# Fitting a Minibinder to Bacterial Asparaginase

A phenylalanine on a helix of bacterial asparaginase, the enzyme that hydrolyses asparagine, offers its aromatic ring to a 68-residue helical minibinder. Around it lie nonpolar side chains and several charges.

Target sequence: MRRIILITTGGTIEKTYDESTGELANRHSIVRKMLGRLRLEDTEVSILELMHKDSLLLTPFDRAKVVDVVRTFGAEDTAGETTGIVVLHGTDTLHETGELLFSSIPSPQLPIVLTGALRPYEMKKSDALQNLTEAIFAAGLLSPGVYCVAHGRVLPFPGVVKDRARGTFVRS

Starting binder: MSELERKVEKIIRLANRAKTREELRIVKPKIIRLIVKVIEEAQKDPRYRRLIERLRKLYRRVVRRLRR

In silico complex, binder last:
Amino acid sequence: MRRIILITTGGTIEKTYDESTGELANRHSIVRKMLGRLRLEDTEVSILELMHKDSLLLTPFDRAKVVDVVRTFGAEDTAGETTGIVVLHGTDTLHETGELLFSSIPSPQLPIVLTGALRPYEMKKSDALQNLTEAIFAAGLLSPGVYCVAHGRVLPFPGVVKDRARGTFVRS
Amino acid sequence: MSELERKVEKIIRLANRAKTREELRIVKPKIIRLIVKVIEEAQKDPRYRRLIERLRKLYRRVVRRLRR
Repeated sequence: MRRIILITTGGTIEKTYDESTGELANRHSIVRKMLGRLRLEDTEVSILELMHKDSLLLTPFDRAKVVDVVRTFGAEDTAGETTGIVVLHGTDTLHETGELLFSSIPSPQLPIVLTGALRPYEMKKSDALQNLTEAIFAAGLLSPGVYCVAHGRVLPFPGVVKDRARGTFVRS
Repeated sequence: MSELERKVEKIIRLANRAKTREELRIVKPKIIRLIVKVIEEAQKDPRYRRLIERLRKLYRRVVRRLRR
């Protein structure tokens, strides 16, 4: 049984439009809906809703909170039962949180995978379901380390940045 | 005893009384949510950091009991 902790912080991957109210459904996580569409054999996903912020609004205090939670759920302790950790994060500053995780957890005992989306799940040609699926799968297979997983690629930290012209992540 | 400390003691008692897999599956997310809350409060008041380790140990015990 693979056991994945899915930490949510906000960003486009978590956005939804609720036509019945005419507003974004900030009180509902589209993440549970996306997981419901996935067939994940031998996999248990535990959702941890940590914050709900645009990544451009994240403070160093917020990023430290992510580090604290990742440590708590076994990133440095092999006695834990967690297979891997996925962090859902807005794409604009994902690299800042990834670099902080990399520098703050020098000997991770499991893979720590960050991902996000450019387009919300409900939008045509969205990358949200793809990136969520890839991140969960990668977190069950990768060696210990910090990674960005999106758009069919696994990019190890350090040195991951967003390439805005291409609309994806690259190693710098 | 602070309200946060009371919540921690209550969840420890709830987890210790859980006997079935279903009861443990109900308790696990409650422990996770309380860990997040304690982490947030410990950033404001470092005296709460010891509660993080208590809850982490409890979480591990619950997960081990849920192991196939």

That ring is the target's Phe73, and the binder's second and third helices both touch it. Every structure and outcome here is computed, and none is measured. Each variant is compared with its parent, the best design so far.

## 1. R25K, I32V and I52L

What do three conservative changes to the binder, R25K, I32V and I52L, achieve?

Prediction: Binding is predicted to stay about the same, so the starting design remains the parent. Val32 keeps the target's Phe73 but loses its Leu48, Leu52 gives up target Thr72, and binder Lys28 loses its links to target Glu44 and Ser46. Binder position 25 has no lasting partner either way. The contacts do not explain why these losses are tolerated.

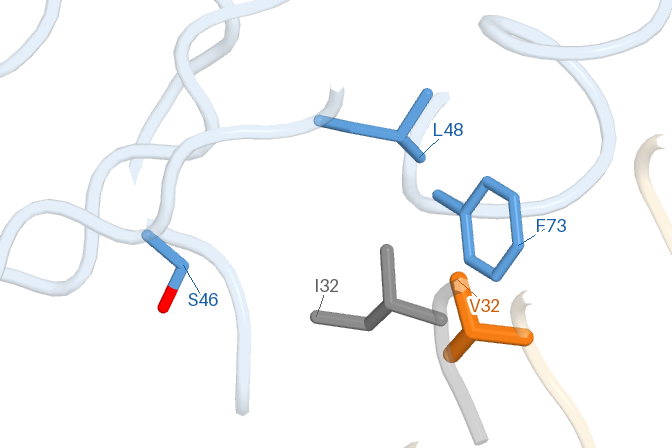
I32V, with the old side chain gray, the new one orange, and target Ser46, Leu48 and Phe73 blue. Dashes in these pictures mark polar contacts in a single prediction; the text counts only contacts that most of the models share.

## 2. I32T and I35V

How does the second helix respond to the smaller side chains of I32T and I35V?

Prediction: The pair is predicted to strengthen binding and is carried forward. Thr32 still rests against target Leu48 and Phe73, while Val35 keeps target Phe73 but leaves Thr72. Binder Arg67 also loses a salt bridge to target Glu81. Smaller branched residues may fit more comfortably around the ring, though no new contact accounts for the gain.

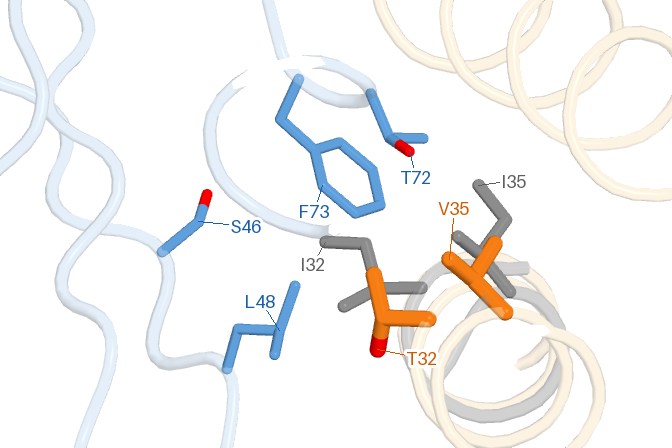
I32T and I35V beside target Leu48, Thr72 and Phe73.

## 3. I39N and R60H

What happens when I39N accompanies R60H?

Prediction: These changes are predicted to weaken binding greatly. In the parent, Ile39 lies against target Lys65, Asp68 and Val69, and Arg60 forms salt bridges with target Asp77 and Glu81. The variant cannot be placed reliably. An amide probably suits the nonpolar contact poorly, and a mostly neutral histidine may be a weak substitute for arginine.

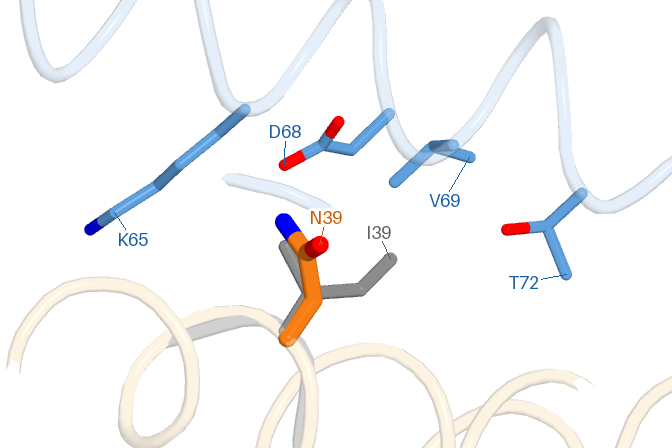
I39N overlaid on the parent's pose, near target Lys65, Asp68 and Val69.

## 4. T32W, I39H and R49N

How does the binder fare with T32W, I39H and R49N?

Prediction: The combination is predicted to impair binding severely, leaving no trustworthy pose. Tryptophan may crowd target Leu48 and Phe73 where Thr32 fits, histidine brings polarity to Ile39's place by target Val69, and asparagine cannot reproduce Arg49's salt bridge to target Asp68. Any of these could be responsible.

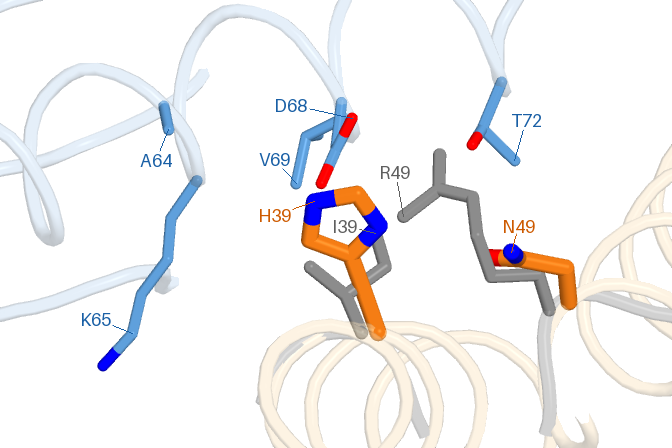
I39H and R49N on the parent's pose, with target Lys65, Asp68 and Val69.

## 5. I39E, R49I and Y59F

What follows from I39E, R49I and Y59F?

Prediction: Binding is predicted to weaken sharply, and the binder's position becomes uncertain. Glu39 would put a negative charge near target Asp68 just as the binder loses Arg49, that aspartate's partner, so repulsion is plausible. Phe59 retains the ring with which Tyr59 meets target Phe73 but lacks the hydroxyl.

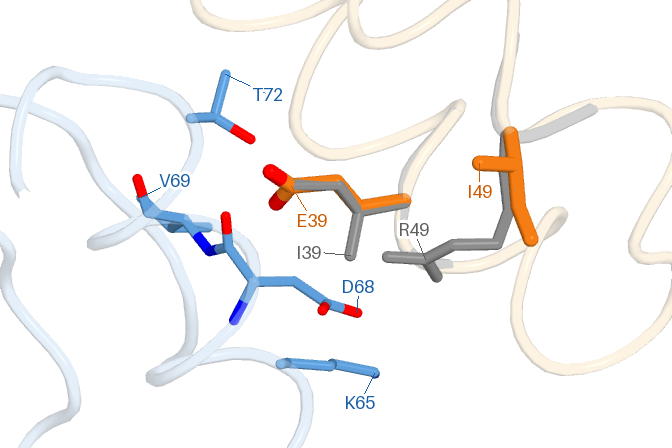
I39E and R49I superimposed on the parent's pose, beside target Lys65, Asp68 and Val69.

## 6. V36M, I39V and R67H

Where do V36M, I39V and R67H take the design?

Prediction: Together they are predicted to improve binding greatly, and this variant becomes the parent. Met36 keeps valine's contacts with target Leu48 and Leu50 and also reaches Val69. Val39 preserves those with target Lys65, Asp68 and Val69. His67 hydrogen bonds to target Glu81 and avoids the close approach of like charges between binder Arg67 and target Arg3.

The pose shifts too: binder Lys28 gains a salt bridge to target Glu81, while binder Arg60 loses one to target Asp77. Fuller packing and less repulsion are likely contributors, but their shares cannot be separated.

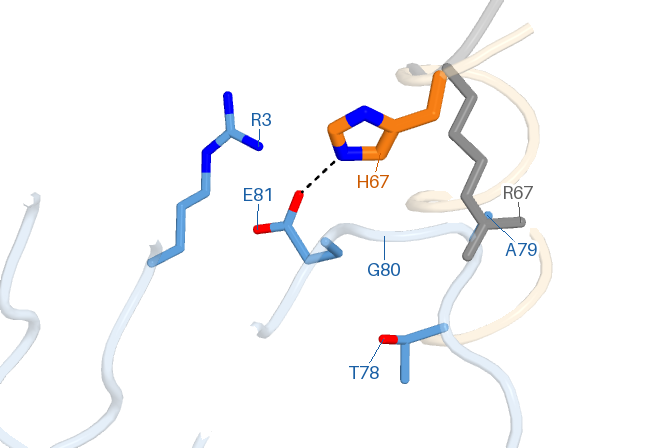
R67H near target Arg3 and Glu81, with the earlier binder laid onto the variant's pose.

## 7. E53R and R56E

What if E53R and R56E exchange charges along the third helix?

Prediction: The exchange is predicted to impair binding heavily, and no dependable pose emerges. Binder Glu53 has no regular partner, while Arg56 leans on target Thr72 near the positive Arg71. Glutamate might seem a natural match for that charge, but the target's Glu76 is also nearby and could repel it.

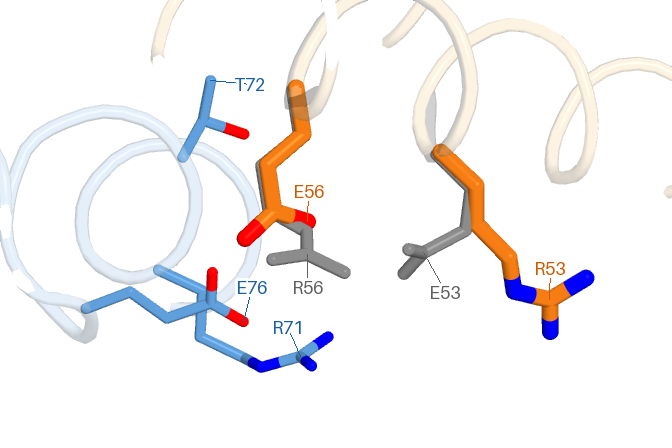
R56E and E53R on the parent's pose, with target Arg71, Thr72 and Glu76.

## 8. E53G, Y59S and R60E

How do E53G, Y59S and R60E affect the same helix?

Prediction: They are predicted to weaken binding by a wide margin. The parent's Tyr59 touches target Phe73, and its Arg60 pairs with target Glu76. With no credible pose for the variant, the causes are conjecture: serine removes the ring, glutamate reverses the charge, and glycine may loosen the helix.

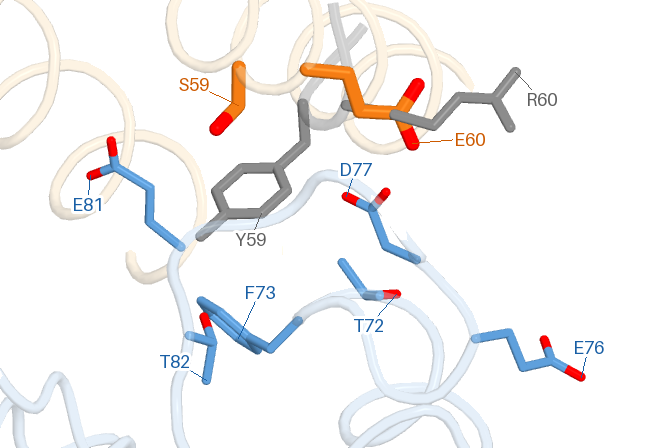
R60E and Y59S among target Phe73, Glu76, Asp77 and Glu81.

## 9. E40H, E53V and R56A

What comes of replacing three charged residues through E40H, E53V and R56A?

Prediction: This set is predicted to impair binding greatly, with the docking left unresolved. Histidine would forfeit Glu40's salt bridge to target Lys65, and alanine is probably too short to reach target Thr72 as Arg56 does. Binder position 53 has no steady contact to lose, although valine is less suited to a helix.

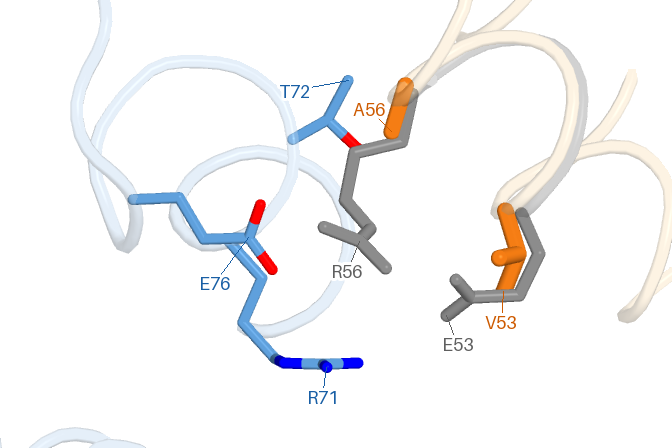
R56A and E53V placed on the parent's pose, near target Arg71, Thr72 and Glu76.

## 10. M36K, V39N and Q43R

How does the site receive M36K, V39N and Q43R?

Prediction: Binding is predicted to weaken drastically. The parent's Met36 and Val39 cover target Leu48, Leu50 and Val69 between them, and its Gln43 touches target Phe61 and Lys65. The variant sits differently, and none of the replacements holds a steady contact. The cost of burying charged and polar groups against nonpolar ones is a likely reason.

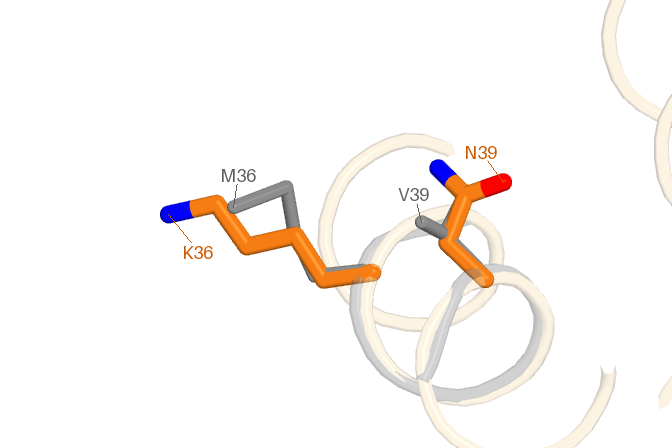
M36K and V39N, with the parent laid onto the variant's pose and no target residue near enough to draw.

## 11. K28V, R49E and R64N

What is the effect of K28V, R49E and R64N?

Prediction: The trio is predicted to impair binding severely. The parent's Lys28, Arg49 and Arg64 form salt bridges with target Glu81, Asp68 and Asp77, respectively. Removing all three positive charges, and reversing one, plausibly explains why the variant finds no convincing position.

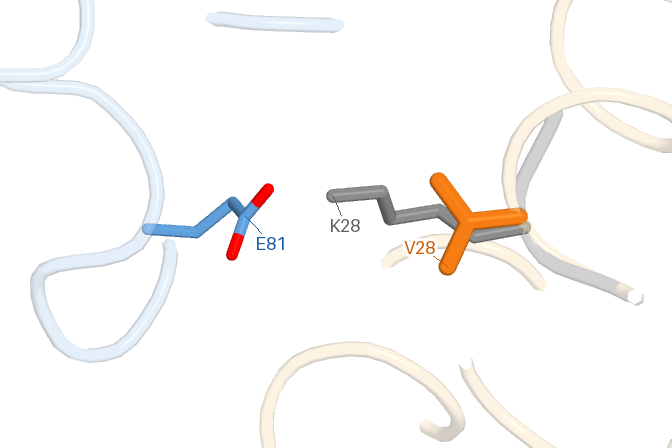
K28V on the parent's pose, beside target Glu81.

## 12. I52T, Y59F and V63P

What do I52T, Y59F and V63P do to the interface?

Prediction: They are predicted to weaken binding greatly, and the new contacts cannot be assigned. In the parent, Ile52 only grazes target Asp68 and Thr72, Tyr59 meets target Phe73, and Val63 rests on target Thr78 and Glu81. Proline may distort the third helix, though the other changes could also matter.

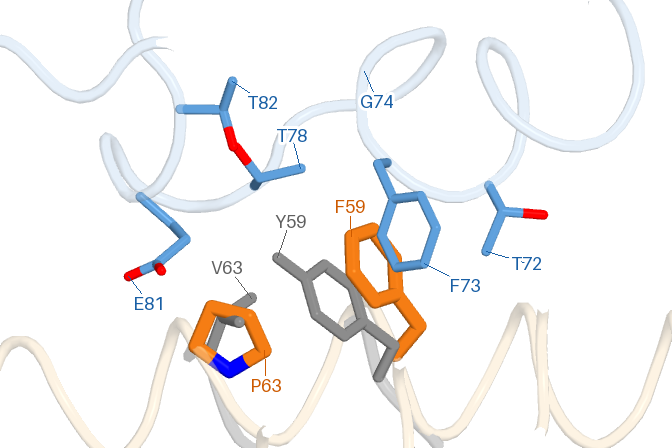
Y59F and V63P overlaid on the parent's pose, with target Phe73, Thr78 and Glu81.

## 13. T32S, R56K and V63A

How does trimming side chains with T32S, R56K and V63A turn out?

Prediction: The trimming is predicted to impair binding sharply and yields no reliable pose. The parent's Thr32 contacts target Leu48 and Phe73, its Arg56 target Thr72, and its Val63 target Thr78 and Glu81. Small losses of packing at three places may add up.

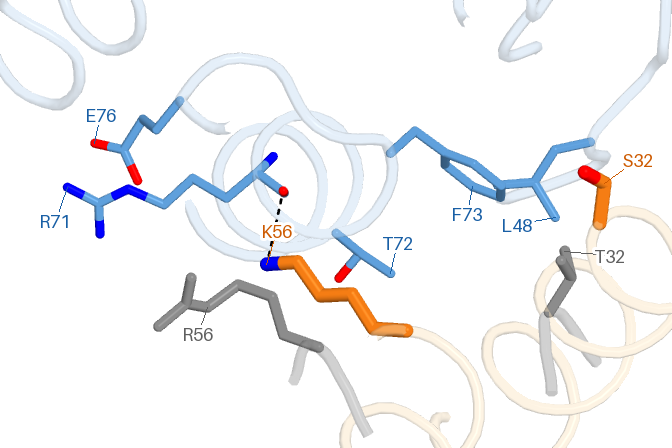
R56K and T32S with target Leu48, Thr72, Phe73 and Glu76.

## 14. K28R, I52V and Y59Q

What results from combining K28R, I52V and Y59Q?

Prediction: Binding is predicted to weaken severely, with the binder's placement in doubt. Arg28 keeps the charge that pairs Lys28 with target Glu81, and binder Ile52 has little contact to lose. Suspicion therefore falls on removing Tyr59's ring from target Phe73, although that change is not isolated.

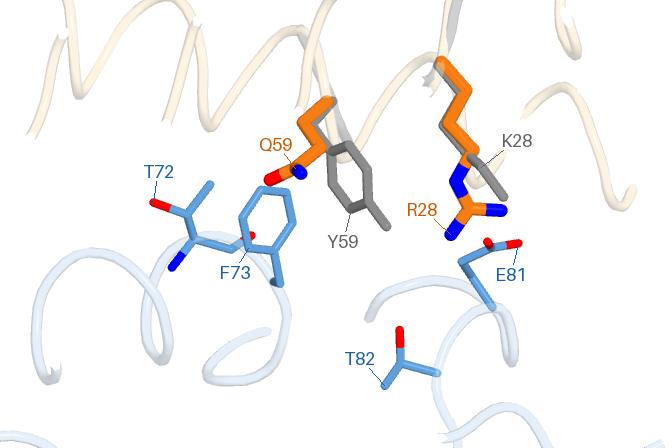
K28R and Y59Q on the parent's pose, near target Phe73 and Glu81.

## 15. E40D, I52L and R60K

What difference do E40D, I52L and R60K make?

Prediction: These changes are predicted to improve binding, and all are kept. Asp40 maintains the salt bridge to target Lys65, Leu52 settles against target Asp68, which isoleucine only brushes, and Lys60 lies against target Asp77 in place of arginine's bridge to Glu76. Binder Gln43 gains a hydrogen bond to target Asp68, and binder Arg64 reaches target Ala79. The benefit may come from a closer fit with the charges preserved.

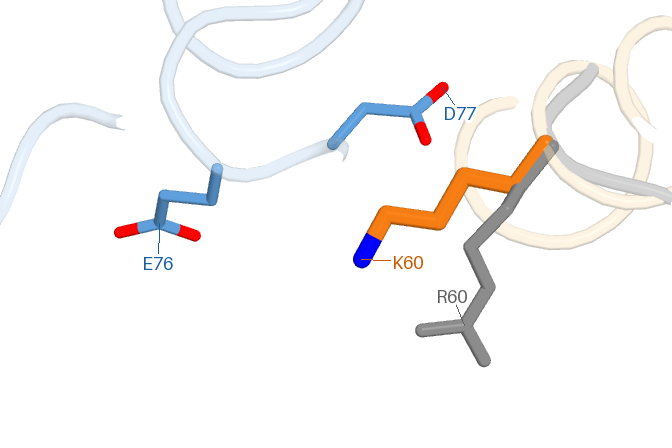
R60K beside target Glu76 and Asp77.

## 16. K10R and I12V

What happens with K10R and I12V in the first helix?

Prediction: The pair is predicted to strengthen binding, giving a new parent. Neither position steadily touches the target before or after. Elsewhere, binder Thr32 gains contact with target Leu48, and binder Lys44 with target Phe61. Binder Gln43 moves its hydrogen bond from target Asp68 to the Phe61 backbone, and binder Val39 also leaves Asp68. An indirect effect on helix packing is possible, but the contacts do not establish one.

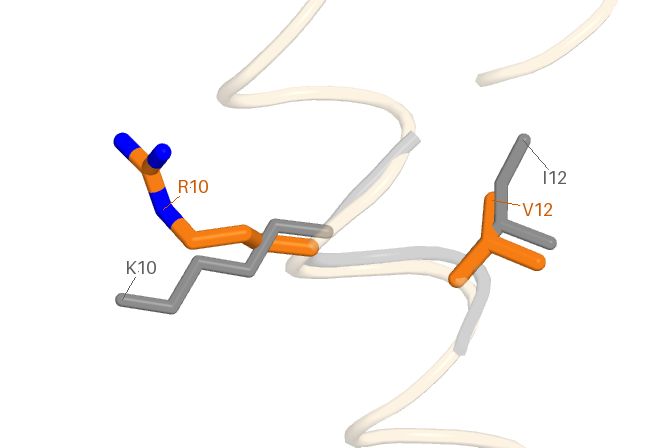
K10R and I12V, with no target residue close enough to show.

## 17. K44Y and Y59V

What if K44Y adds one tyrosine while Y59V removes another?

Prediction: This trade is predicted to impair binding greatly, so the parent stands. Tyr44 loses lysine's contact with target Phe61, and Val59 merely skims target Thr72 instead of covering Phe73. Binder Thr32, Gln43 and Arg56 also lose links to target Leu48, Phe61 and Glu76, respectively. Poorer packing at both phenylalanines probably contributes.

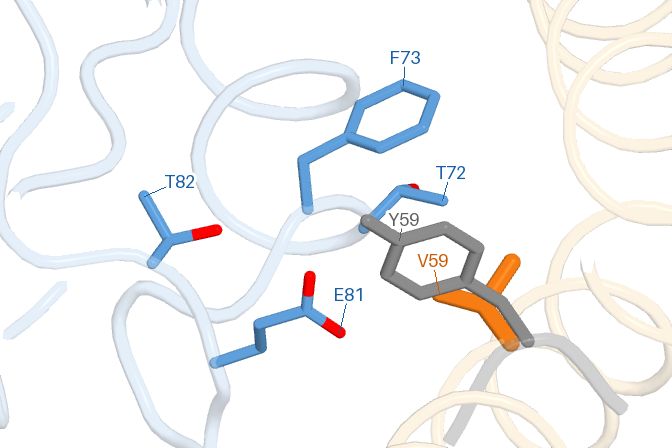
Y59V near target Thr72 and Phe73.

## What the target wants from a binder

The best design is variant 16, whose accumulated changes are predicted to strengthen binding greatly over the start. It carries K10R, I12V, I32T, I35V, V36M, I39V, E40D, I52L, R60K and R67H.

Final binder: MSELERKVERIVRLANRAKTREELRIVKPKITRLVMKVVDEAQKDPRYRRLLERLRKLYKRVVRRLHR

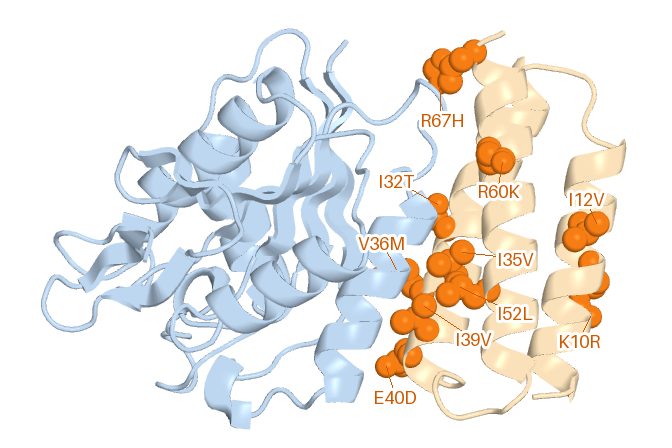
The final complex, with the target pale blue, the binder pale orange and side chains that differ from the start as orange spheres.

At the centre, the predictions favor compact Thr32 and Val35 and aromatic Tyr59 around target Phe73. They favor a long nonpolar Met36 across target Leu48, Leu50 and Val69, with a small nonpolar Val39 alongside. The binder's loop residues Gln43 and Lys44 cover target Phe61.

Around that centre, they favor positive or hydrogen-bonding partners for the target's acids: binder Tyr48 and Arg49 for Asp68, Arg56 for Glu76, Lys60 and Arg64 for Asp77, and Lys28 and His67 for Glu81. Histidine at binder position 67 may also limit repulsion from target Arg3.

The predictions disfavor variants that put polar residues at binder positions 36 or 39, replace Tyr59, remove or reverse the positive charges facing those acids, or bring proline or glycine into the third helix. Because every variant combines changes, each preference for a single position remains an inference.